# Substitutions in a minibinder against Clostridium Peptidase E

The target is Peptidase E from Clostridium, possibly a single domain of it, and the binder is a 93-residue minibinder. Every structure and binding effect described here is computed, and none is measured.

Target sequence: MGKYYLFSDFSEENGFSLVADDFKKDIKNYNQIVFIASCPTASEVTDKYVEKYLEWFERIGIHFNSKVVLDNRINSEKMIDAINNASLIYLMGGTTPLQMKFLLDNQLVNAIRNVDCLIMGLSAGAINMAEISILTMTCGHDKQEIYKGVGIVDKSVEPHFTLDNYTDELKKLSYDYSIYAMCDESAIIIRDNQCVYYGDIYFLKDGNVKKL

Starting design: VDIILVFDFSDDGIDSYLEIPDDDGNDVDFSFIEDDDDLVVIVFVNGGAELKRVPIDSDDDIEEEVEIDIEYRNAETGERERVRVRVRIIIRR

Structure prediction before any mutation:
């Protein structure tokens, strides 16, 4: 009974326009957006991206009454309270394994699993929403890493994908995992048991590539 | 490296196989995808990859030969190396 959006990235020109109608359908109220940083010590960078995404929401007619940024500036108890009152939870892009460590260190995983608001993730955030988070060198990580993610979606994503960069790493991983390779300007919209795909998304499994 | 890729189109889909007349000790593999009216073929050699797009919007059989250069990272030295691959692509409609 959940709603989850998985993103790669969007251009500044397009912002959230591709999924504007989906946001308006799936956001139940506009009281509070909760941003979850990917680099919890870099508050100035985080706040810059938060303001960018708030402006992208404004472009599509969405205004939240308040915002909370979850990073090292507030304690775990206040973070959990913010999650429990969220209209929308946004797992931000950036440093994938640092975000997961931050979630675990502050006991946020169960709080995120137990809300019924829309949850979205972009890039690193989308990777960490999965049951199995797969970090590839192909999309820019320092090393390949696989760990248990937040576990709110059953789709492991590869962001920033292009067919020109379909690597041997990805082919080998596809024998052990099903991977949703997401080009920029794409989206996976999950509503309960149903999925909607926007843009160019490729399903990688058993050494095969299928355009969705 | 000389390789032959064969793609047999049928009502059940595309059957494919790889022949390597002379691999010179190279590790060769491939993947493919139908993308609109094209067959996109990805050739892997020693962990490097290169893509070739072949139009398939006609009913005719296709036989093409292309030369591609594939860069890969040598696992022992960590340095980038390059291998030339002659690829014969055979599409049977």
């Amino acid at each position: 009974m959940g709603k989850y959006y998985l993103f790669s990235d969007f251009s500044e020109e397009n912002g959230f326009s591709l999924v504007a109608d989906d946001f308006k359908k799936d956001i139940k109220n506009y009281n509070q957006i909760v941003f979850i940083a990917s680099c919890p010590t870099a508050s100035e960078v985080t706040d810059k991206y938060v303001e960018k995404y708030l402006e992208w929401f404004e472009r599509i007619g969405i205004h939240f009454n308040s915002k909370v940024v979850l990073d090292n500036r507030i304690n775990s108890e206040k973070m959990i309270d913010a999650i429990n009152n969220a209209s929308l939870i946004y797992l931000m892009g950036g440093t994938t394994p640092l975000q997961m460590k931050f979630l675990l260190d502050n006991q946020l995983v169960n709080a995120i699993r137990n809300v019924d608001c829309l949850i979205m993730g972009l890039s690193a955030g989308a990777i960490n929403m999965a049951e199995i988070s797969i970090l590839t060198m192909t999309c820019g990580h320092d090393k390949q890493e696989i760990y248990k993610g937040v576990g709110i979606v059953d789709k492991s994503v590869e962001p920033h994908f292009t067919l020109d960069n379909y690597t041997d790493e990805l082919k080998k991983l596809s024998y052990d995992y099903s991977i949703y390779a997401m080009c920029d300007e794409s989206a996976i919209i999950i509503r309960d048991n149903q999925c909607v795909y926007y843009g160019d998304i490729y399903f990688l499994k058993d050494g095969n590539v299928k355009k969705l | 490296v000389d390789i032959i890729l064969v793609f047999d189109f049928s009502d059940d889909g595309i059957d494919s196989y790889l022949e390597i007349p002379d691999d010179d000790g190279n590790d060769v593999d491939f993947s493919f995808i139908e993308d609109d009216d094209d067959l996109v073929v990805i050739v892997f050699v020693n962990g490097g990859a290169e893509l070739k797009r072949v139009p398939i919007d006609s009913d005719d059989d296709i036989e093409e030969e292309v030369e591609i250069d594939i860069e890969y990272r040598n696992a022992e030295t960590g340095e980038r190396e390059r291998v030339r691959v002659r690829v014969r692509i055979i599409i049977r409609r």

The starting design meets the target with strands 3, 4 and 5. On strand 3, binder D29, F30 and S31 converge on the target's helix residue K171, through a salt bridge, a backbone hydrogen bond and a further hydrogen bond, respectively. S31 also bonds to the backbone of target G207. Binder I33 rests against target Y202, V209, K210 and K211, and binder D35 forms a salt bridge with K211.

On strand 4, binder I42 touches target Y166, while binder F44 lies across target Y166, T167, D168 and K171. On strand 5, binder L51 meets the target's loop residue L163.

## 1. A49H

With A49H in place, the binder is predicted to bind better than the starting design. The alanine on strand 5 only grazes target Y166, whereas histidine hydrogen-bonds to the backbone of target D164 and sits against T167. Binder S31 also gains contact with target Y166, and binder I33 with target L163. A longer, polar side chain seems to bridge a gap to the target loop that a methyl group cannot. This variant becomes the running best.

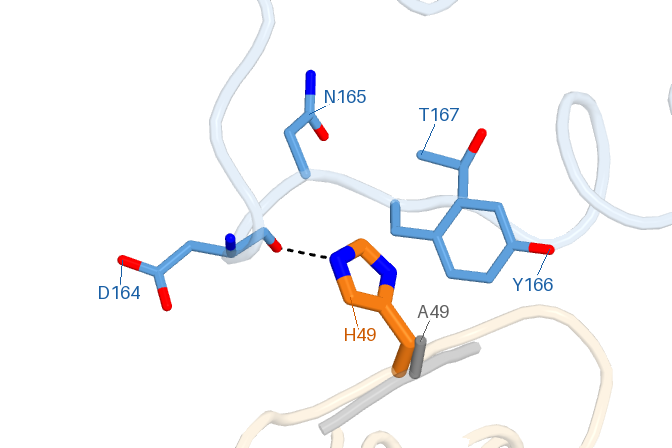
A49H beside target D164 to T167, with the old side chain gray, the new one orange and target residues blue. These views use one predicted model apiece and draw its polar contacts as dashes; the description keeps to bonds found in a majority of the models.

## 2. F44R/L51V

Once F44R/L51V is introduced, predicted binding becomes far weaker, and the binder has no reliable placement. In the running best, F44 covers target Y166, T167, D168 and K171, and binder L51 reaches target L163 and D164. Arginine would bring positive charge near K171, and valine has less reach than leucine. Either could be responsible, and neither is kept.

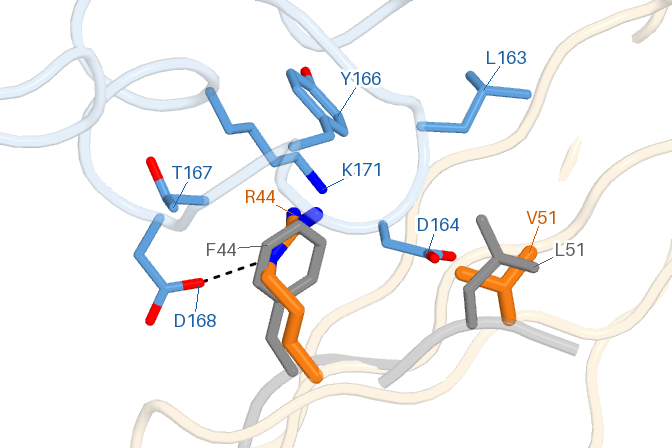
F44R/L51V with target L163, D164, Y166, T167, D168 and K171.

## 3. I33M/F44M

In the modelled complex, I33M/F44M binds far less favorably than the running best. Binder M33 keeps target Y202 and V209 but loses L163, K210 and K211, while binder M44 loses target D168. Elsewhere, binder S31 gives up its hydrogen bond to target K171, binder H49 leaves target T167, and binder D29 sits near the like charge of target D168. Flexible methionines may hold the strands less firmly than branched and aromatic side chains do. The pair is dropped.

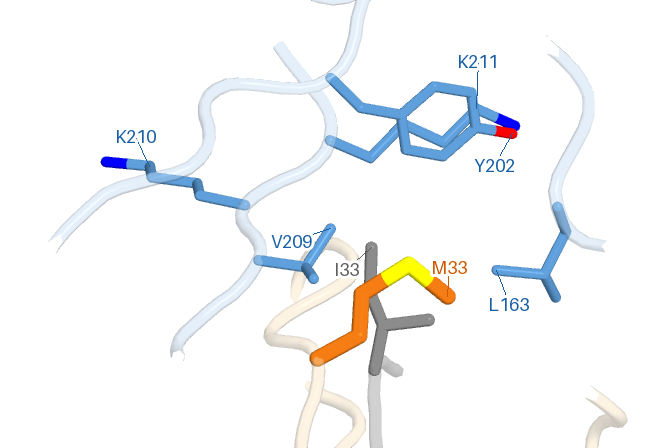
I33M with target L163, Y202, V209, K210 and K211.

## 4. F30H/I33R/L51E

Variant F30H/I33R/L51E gives a large loss in predicted affinity and is set aside. No dependable complex emerges, so only the old contacts can be read. Binder I33 and L51 both lean on target L163, and charged replacements would probably suit that leucine poorly. Binder F30 bonds through its backbone, which histidine could in principle also do, but the individual effects are not separated.

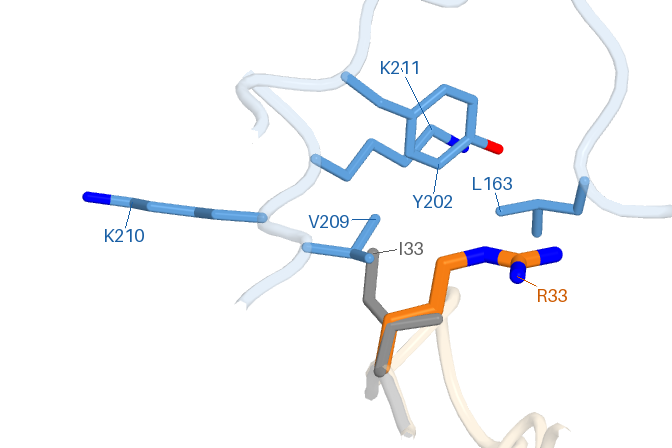
I33R laid onto the earlier design's pose, near target L163, Y202 and V209 to K211.

## 5. D36V

With D36V in place, the binder is expected to bind worse. Binder D36 lies in a loop and just brushes target K211, and valine makes no lasting contact with the target. So marginal a contact explains little, although aspartate may favor the loop's shape or attract the lysine from a distance. D36 stays.

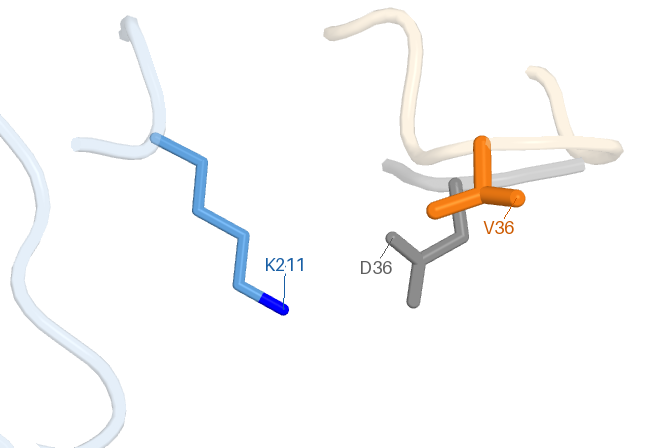
D36V near target K211.

## 6. D35N

Once D35N is introduced, the design becomes a far weaker binder in the prediction, with no well-defined position on the target. Asparagine is about the size of aspartate but lacks the charge for the salt bridge to target K211. Losing that pairing may matter in this background, although this does not establish that binder position 35 must be acidic. The running best is unchanged.

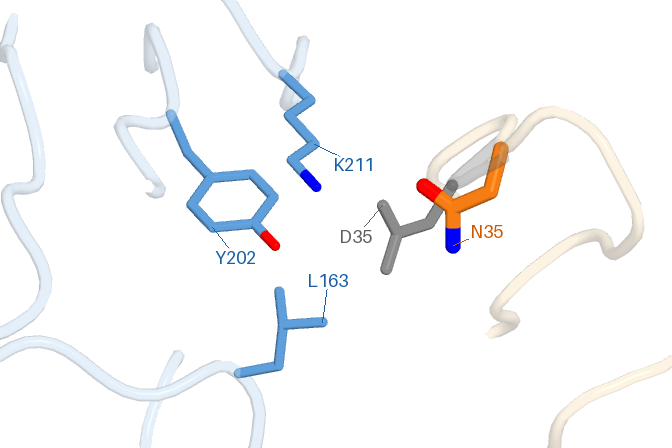
D35N with target L163, Y202 and K211.

## 7. S31L/D35Y/L51Y

Modelled with the target, S31L/D35Y/L51Y binds far less favorably than the running best, and its arrangement is uncertain. Leucine lacks the hydroxyl of binder S31, a hydrogen-bond partner of target K171. D35Y removes the salt bridge to target K211, and L51Y puts a broad ring where leucine fits against target L163 and D164. All the new side chains are larger, so crowding is a possible cause. None is carried forward.

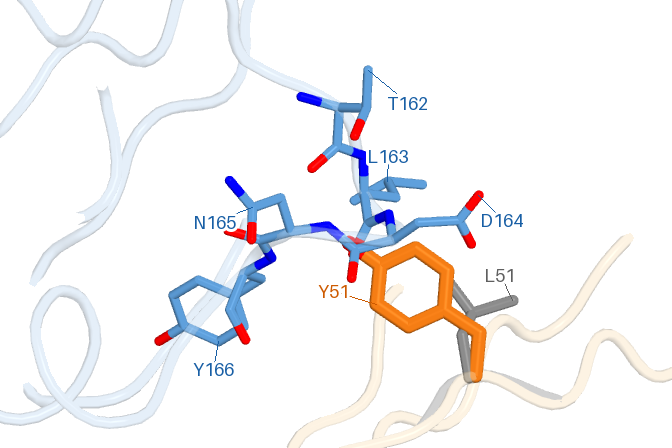
L51Y laid onto the earlier design's pose, beside target T162 to Y166.

## 8. D36G/H49R

For D36G/H49R, predicted affinity falls sharply, and the new contacts cannot be assigned. Glycine may loosen the binder loop near target K211, while arginine replaces the histidine that bonds to the backbone of target D164. The loss cannot be divided between them, and both are discarded.

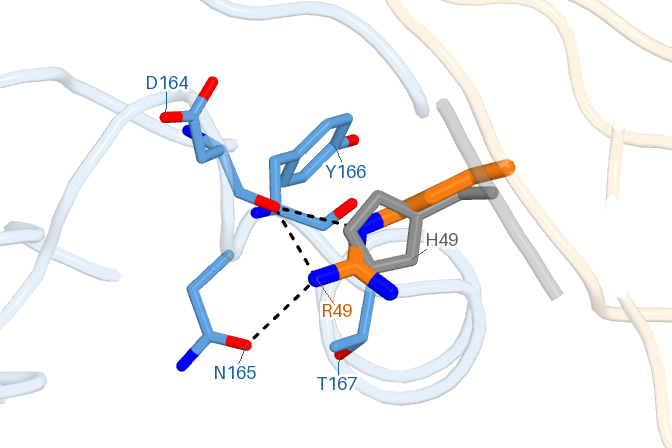
H49R with target D164, N165, Y166 and T167.

## 9. F44R/H49Y

With F44R/H49Y in place, the binder is predicted to bind far worse and finds no convincing fit. The variant replaces both the phenyl ring lying over target Y166 to D168 and the histidine that reaches target D164. Both variants containing F44R fare badly, which suggests that arginine is unwelcome beside target K171, though it is not tested alone. The running best still carries only A49H.

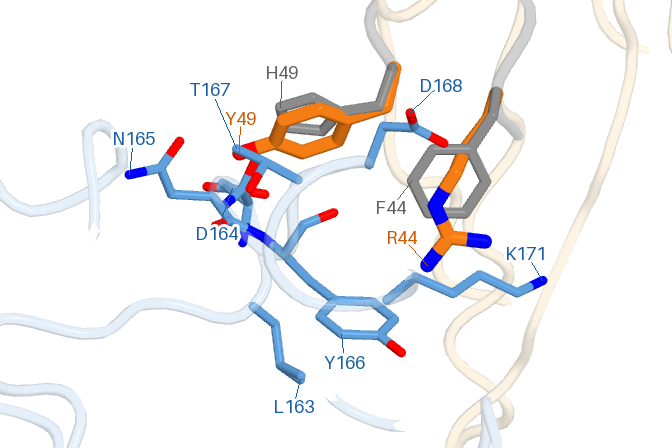
F44R/H49Y laid onto the earlier design's pose, with target L163 to D168 and K171.

## 10. D35V/K52I

Once D35V/K52I is introduced, predicted binding becomes tighter, and this variant is the new running best. Binder V35 gives up the salt bridge to target K211 and only skims L163. Binder position 52, on strand 5, has no persistent target contact as either lysine or isoleucine.

The contacts do not explain the gain. Valine and isoleucine are β-branched residues that favor strands, so either might stabilize the binder's sheet. That would fit the contrast with D35N, which removes the same charge but supplies a poor strand former.

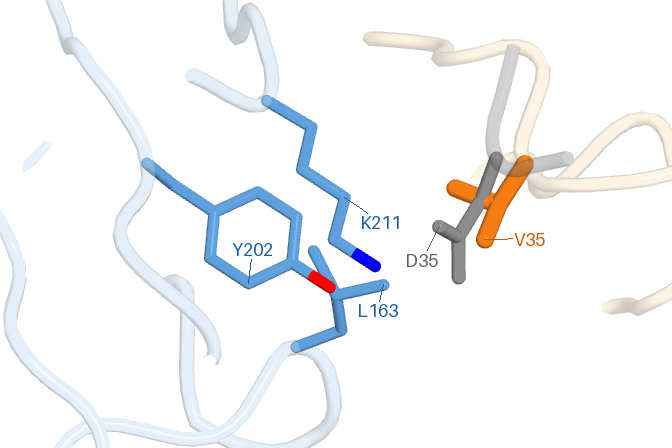
D35V with target L163, Y202 and K211.

## 11. D29L/I33N

In the computed complex, D29L/I33N binds far less favorably than the running best, with no trustworthy binding geometry. Leucine cannot keep the salt bridge from binder D29 to target K171. Asparagine puts a polar amide where binder I33 nestles among target L163, Y202 and V209 to K211, and burying an amide without partners is generally costly. Either change could account for the result, and neither is kept.

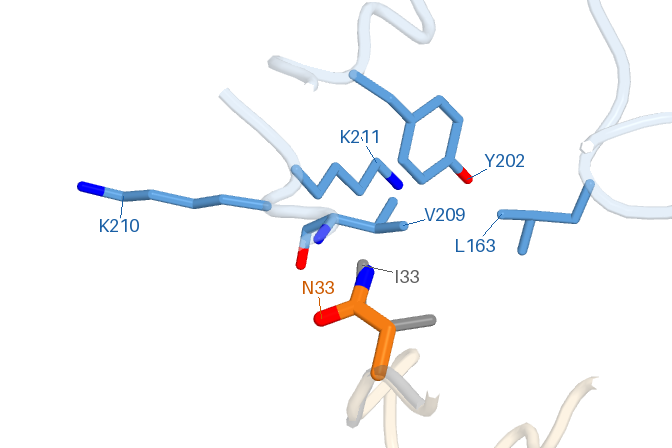
I33N laid onto the earlier design's pose, near target L163, Y202 and V209 to K211.

## 12. F30Y/I33V/F44Y

Variant F30Y/I33V/F44Y gives a gain in predicted affinity and becomes the running best. Binder Y30 keeps the backbone hydrogen bond to target K171. The smaller V33 holds target L163, V209 and K210 but releases Y202 and K211. Binder Y44 now hydrogen-bonds to the backbone of target Y166 while still covering T167, D168 and K171.

Elsewhere, binder D29 loses its salt bridge to target K171, binder S31 its bond to target G207, and binder I42 its contact with target Y166. The hydroxyl on Y44 is a plausible source of the gain, since it adds a polar link while preserving the ring, but no variant isolates it.

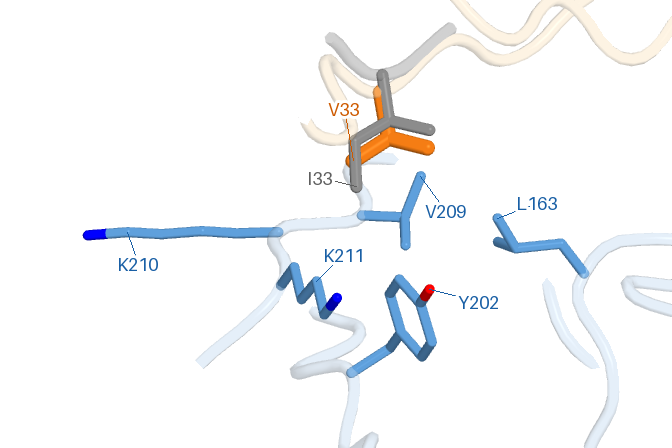
I33V with target L163, Y202, V209, K210 and K211.

## 13. H49R

With H49R alone added to the running best, the binder is expected to bind worse. Arginine keeps the bond to the backbone of target D164 and the contact with T167, and it also touches and hydrogen-bonds to target N165. Binder D29 regains its salt bridge and binder V33 reaches target Y202, while binder Y44 loses target D168.

The added contacts do not account for a loss. Ordering a long, flexible side chain may cost more than they return, or the change at Y44 may matter. H49 stays.

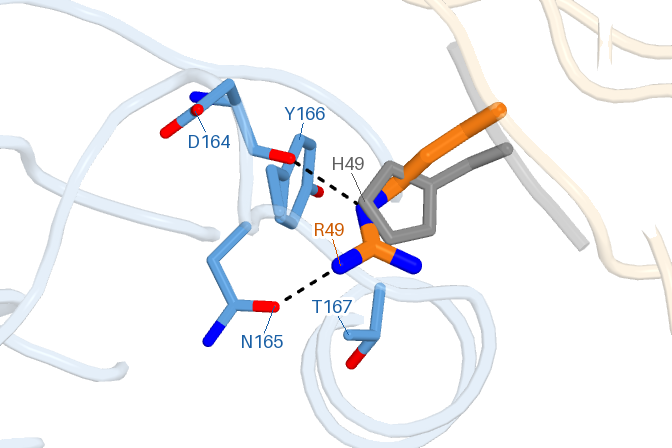
H49R beside target D164 to T167.

## 14. D29W/F32I/G47N

Once D29W/F32I/G47N is introduced, computed binding becomes far weaker, and the binder cannot be placed with confidence. Tryptophan adds considerable bulk where binder D29 rests on target K171. Binder F32 and G47 make only glancing contact with target V209 and D168, respectively, so any harm there may act through the fold, especially as loop glycines often adopt angles that other residues resist. The variant is dropped.

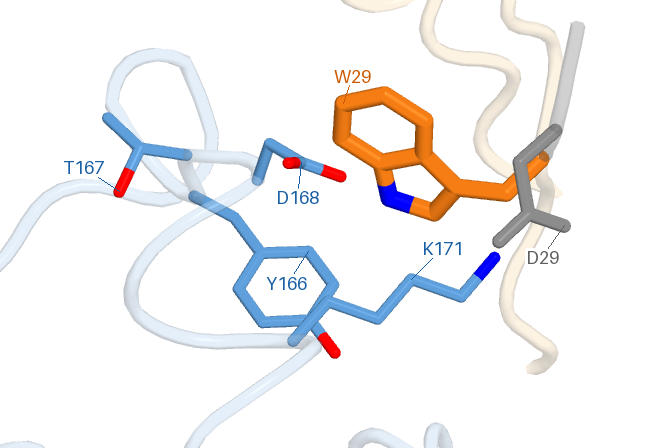
D29W with target Y166, T167, D168 and K171.

## 15. D29P/F32V/L51G

Modelled against the target, D29P/F32V/L51G binds far less favorably than the running best and has no settled orientation. Proline removes a backbone NH from strand 3 near target K171, F32V shrinks a residue at the edge of the interface, and glycine deletes the side chain that meets target L163 and D164. Proline and glycine both tend to destabilize strands, so the sheet itself may suffer. None is kept.

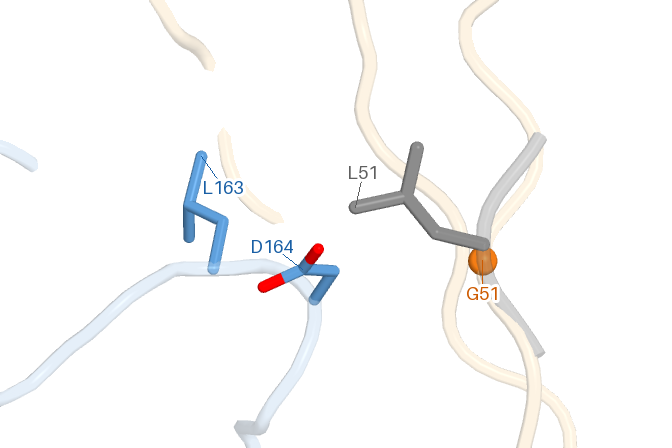
L51G laid onto the earlier design's pose, beside target L163 and D164.

## The overall best design

The best design is variant 12, which carries F30Y/I33V/D35V/F44Y/A49H/K52I and is predicted to bind far better than the start, with a confidently modelled interface.

Final sequence: VDIILVFDFSDDGIDSYLEIPDDDGNDVDYSFVEVDDDLVVIVYVNGGHELIRVPIDSDDDIEEEVEIDIEYRNAETGERERVRVRVRIIIRR

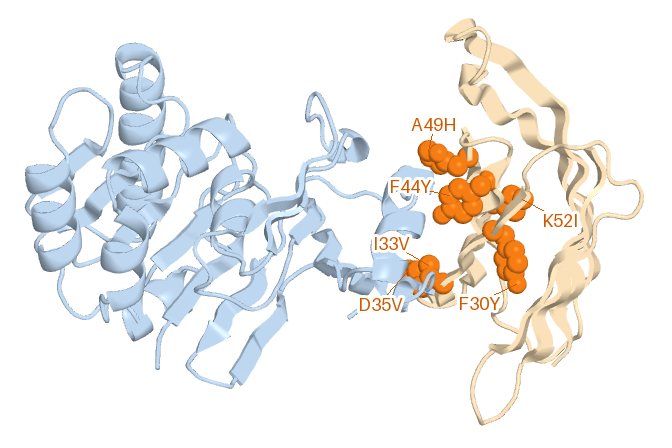
The whole final complex, with the target pale blue, the binder pale orange and side chains that differ from the start as orange spheres.

## What this target wants from a binder

The predictions favor a sheet that lies against the target's L163 to T167 loop and neighbouring K171. Polar rings suit the loop: binder Y44 and H49 each combine close packing with a hydrogen bond to the target backbone. At position 49, histidine is preferred to both alanine and arginine.

Around target L163, the favored side chains are aliphatic, namely binder V33, V40 and L51, with isoleucine also accommodated at 33. At target K171, the best design uses the backbone of binder Y30 and the small polar residues D29 and S31. Aspartate is preferred to valine at binder position 36. The salt bridge from position 35 is dispensable when V35 comes with I52, but asparagine there is strongly disfavored.

The predictions also weigh against charge at binder positions 33, 44 and 51, an amide at 33, methionines at 33 and 44, bulk at 29 and 31, and proline or glycine in the contacting strands. These last cautions come from combined substitutions, so each is less certain on its own.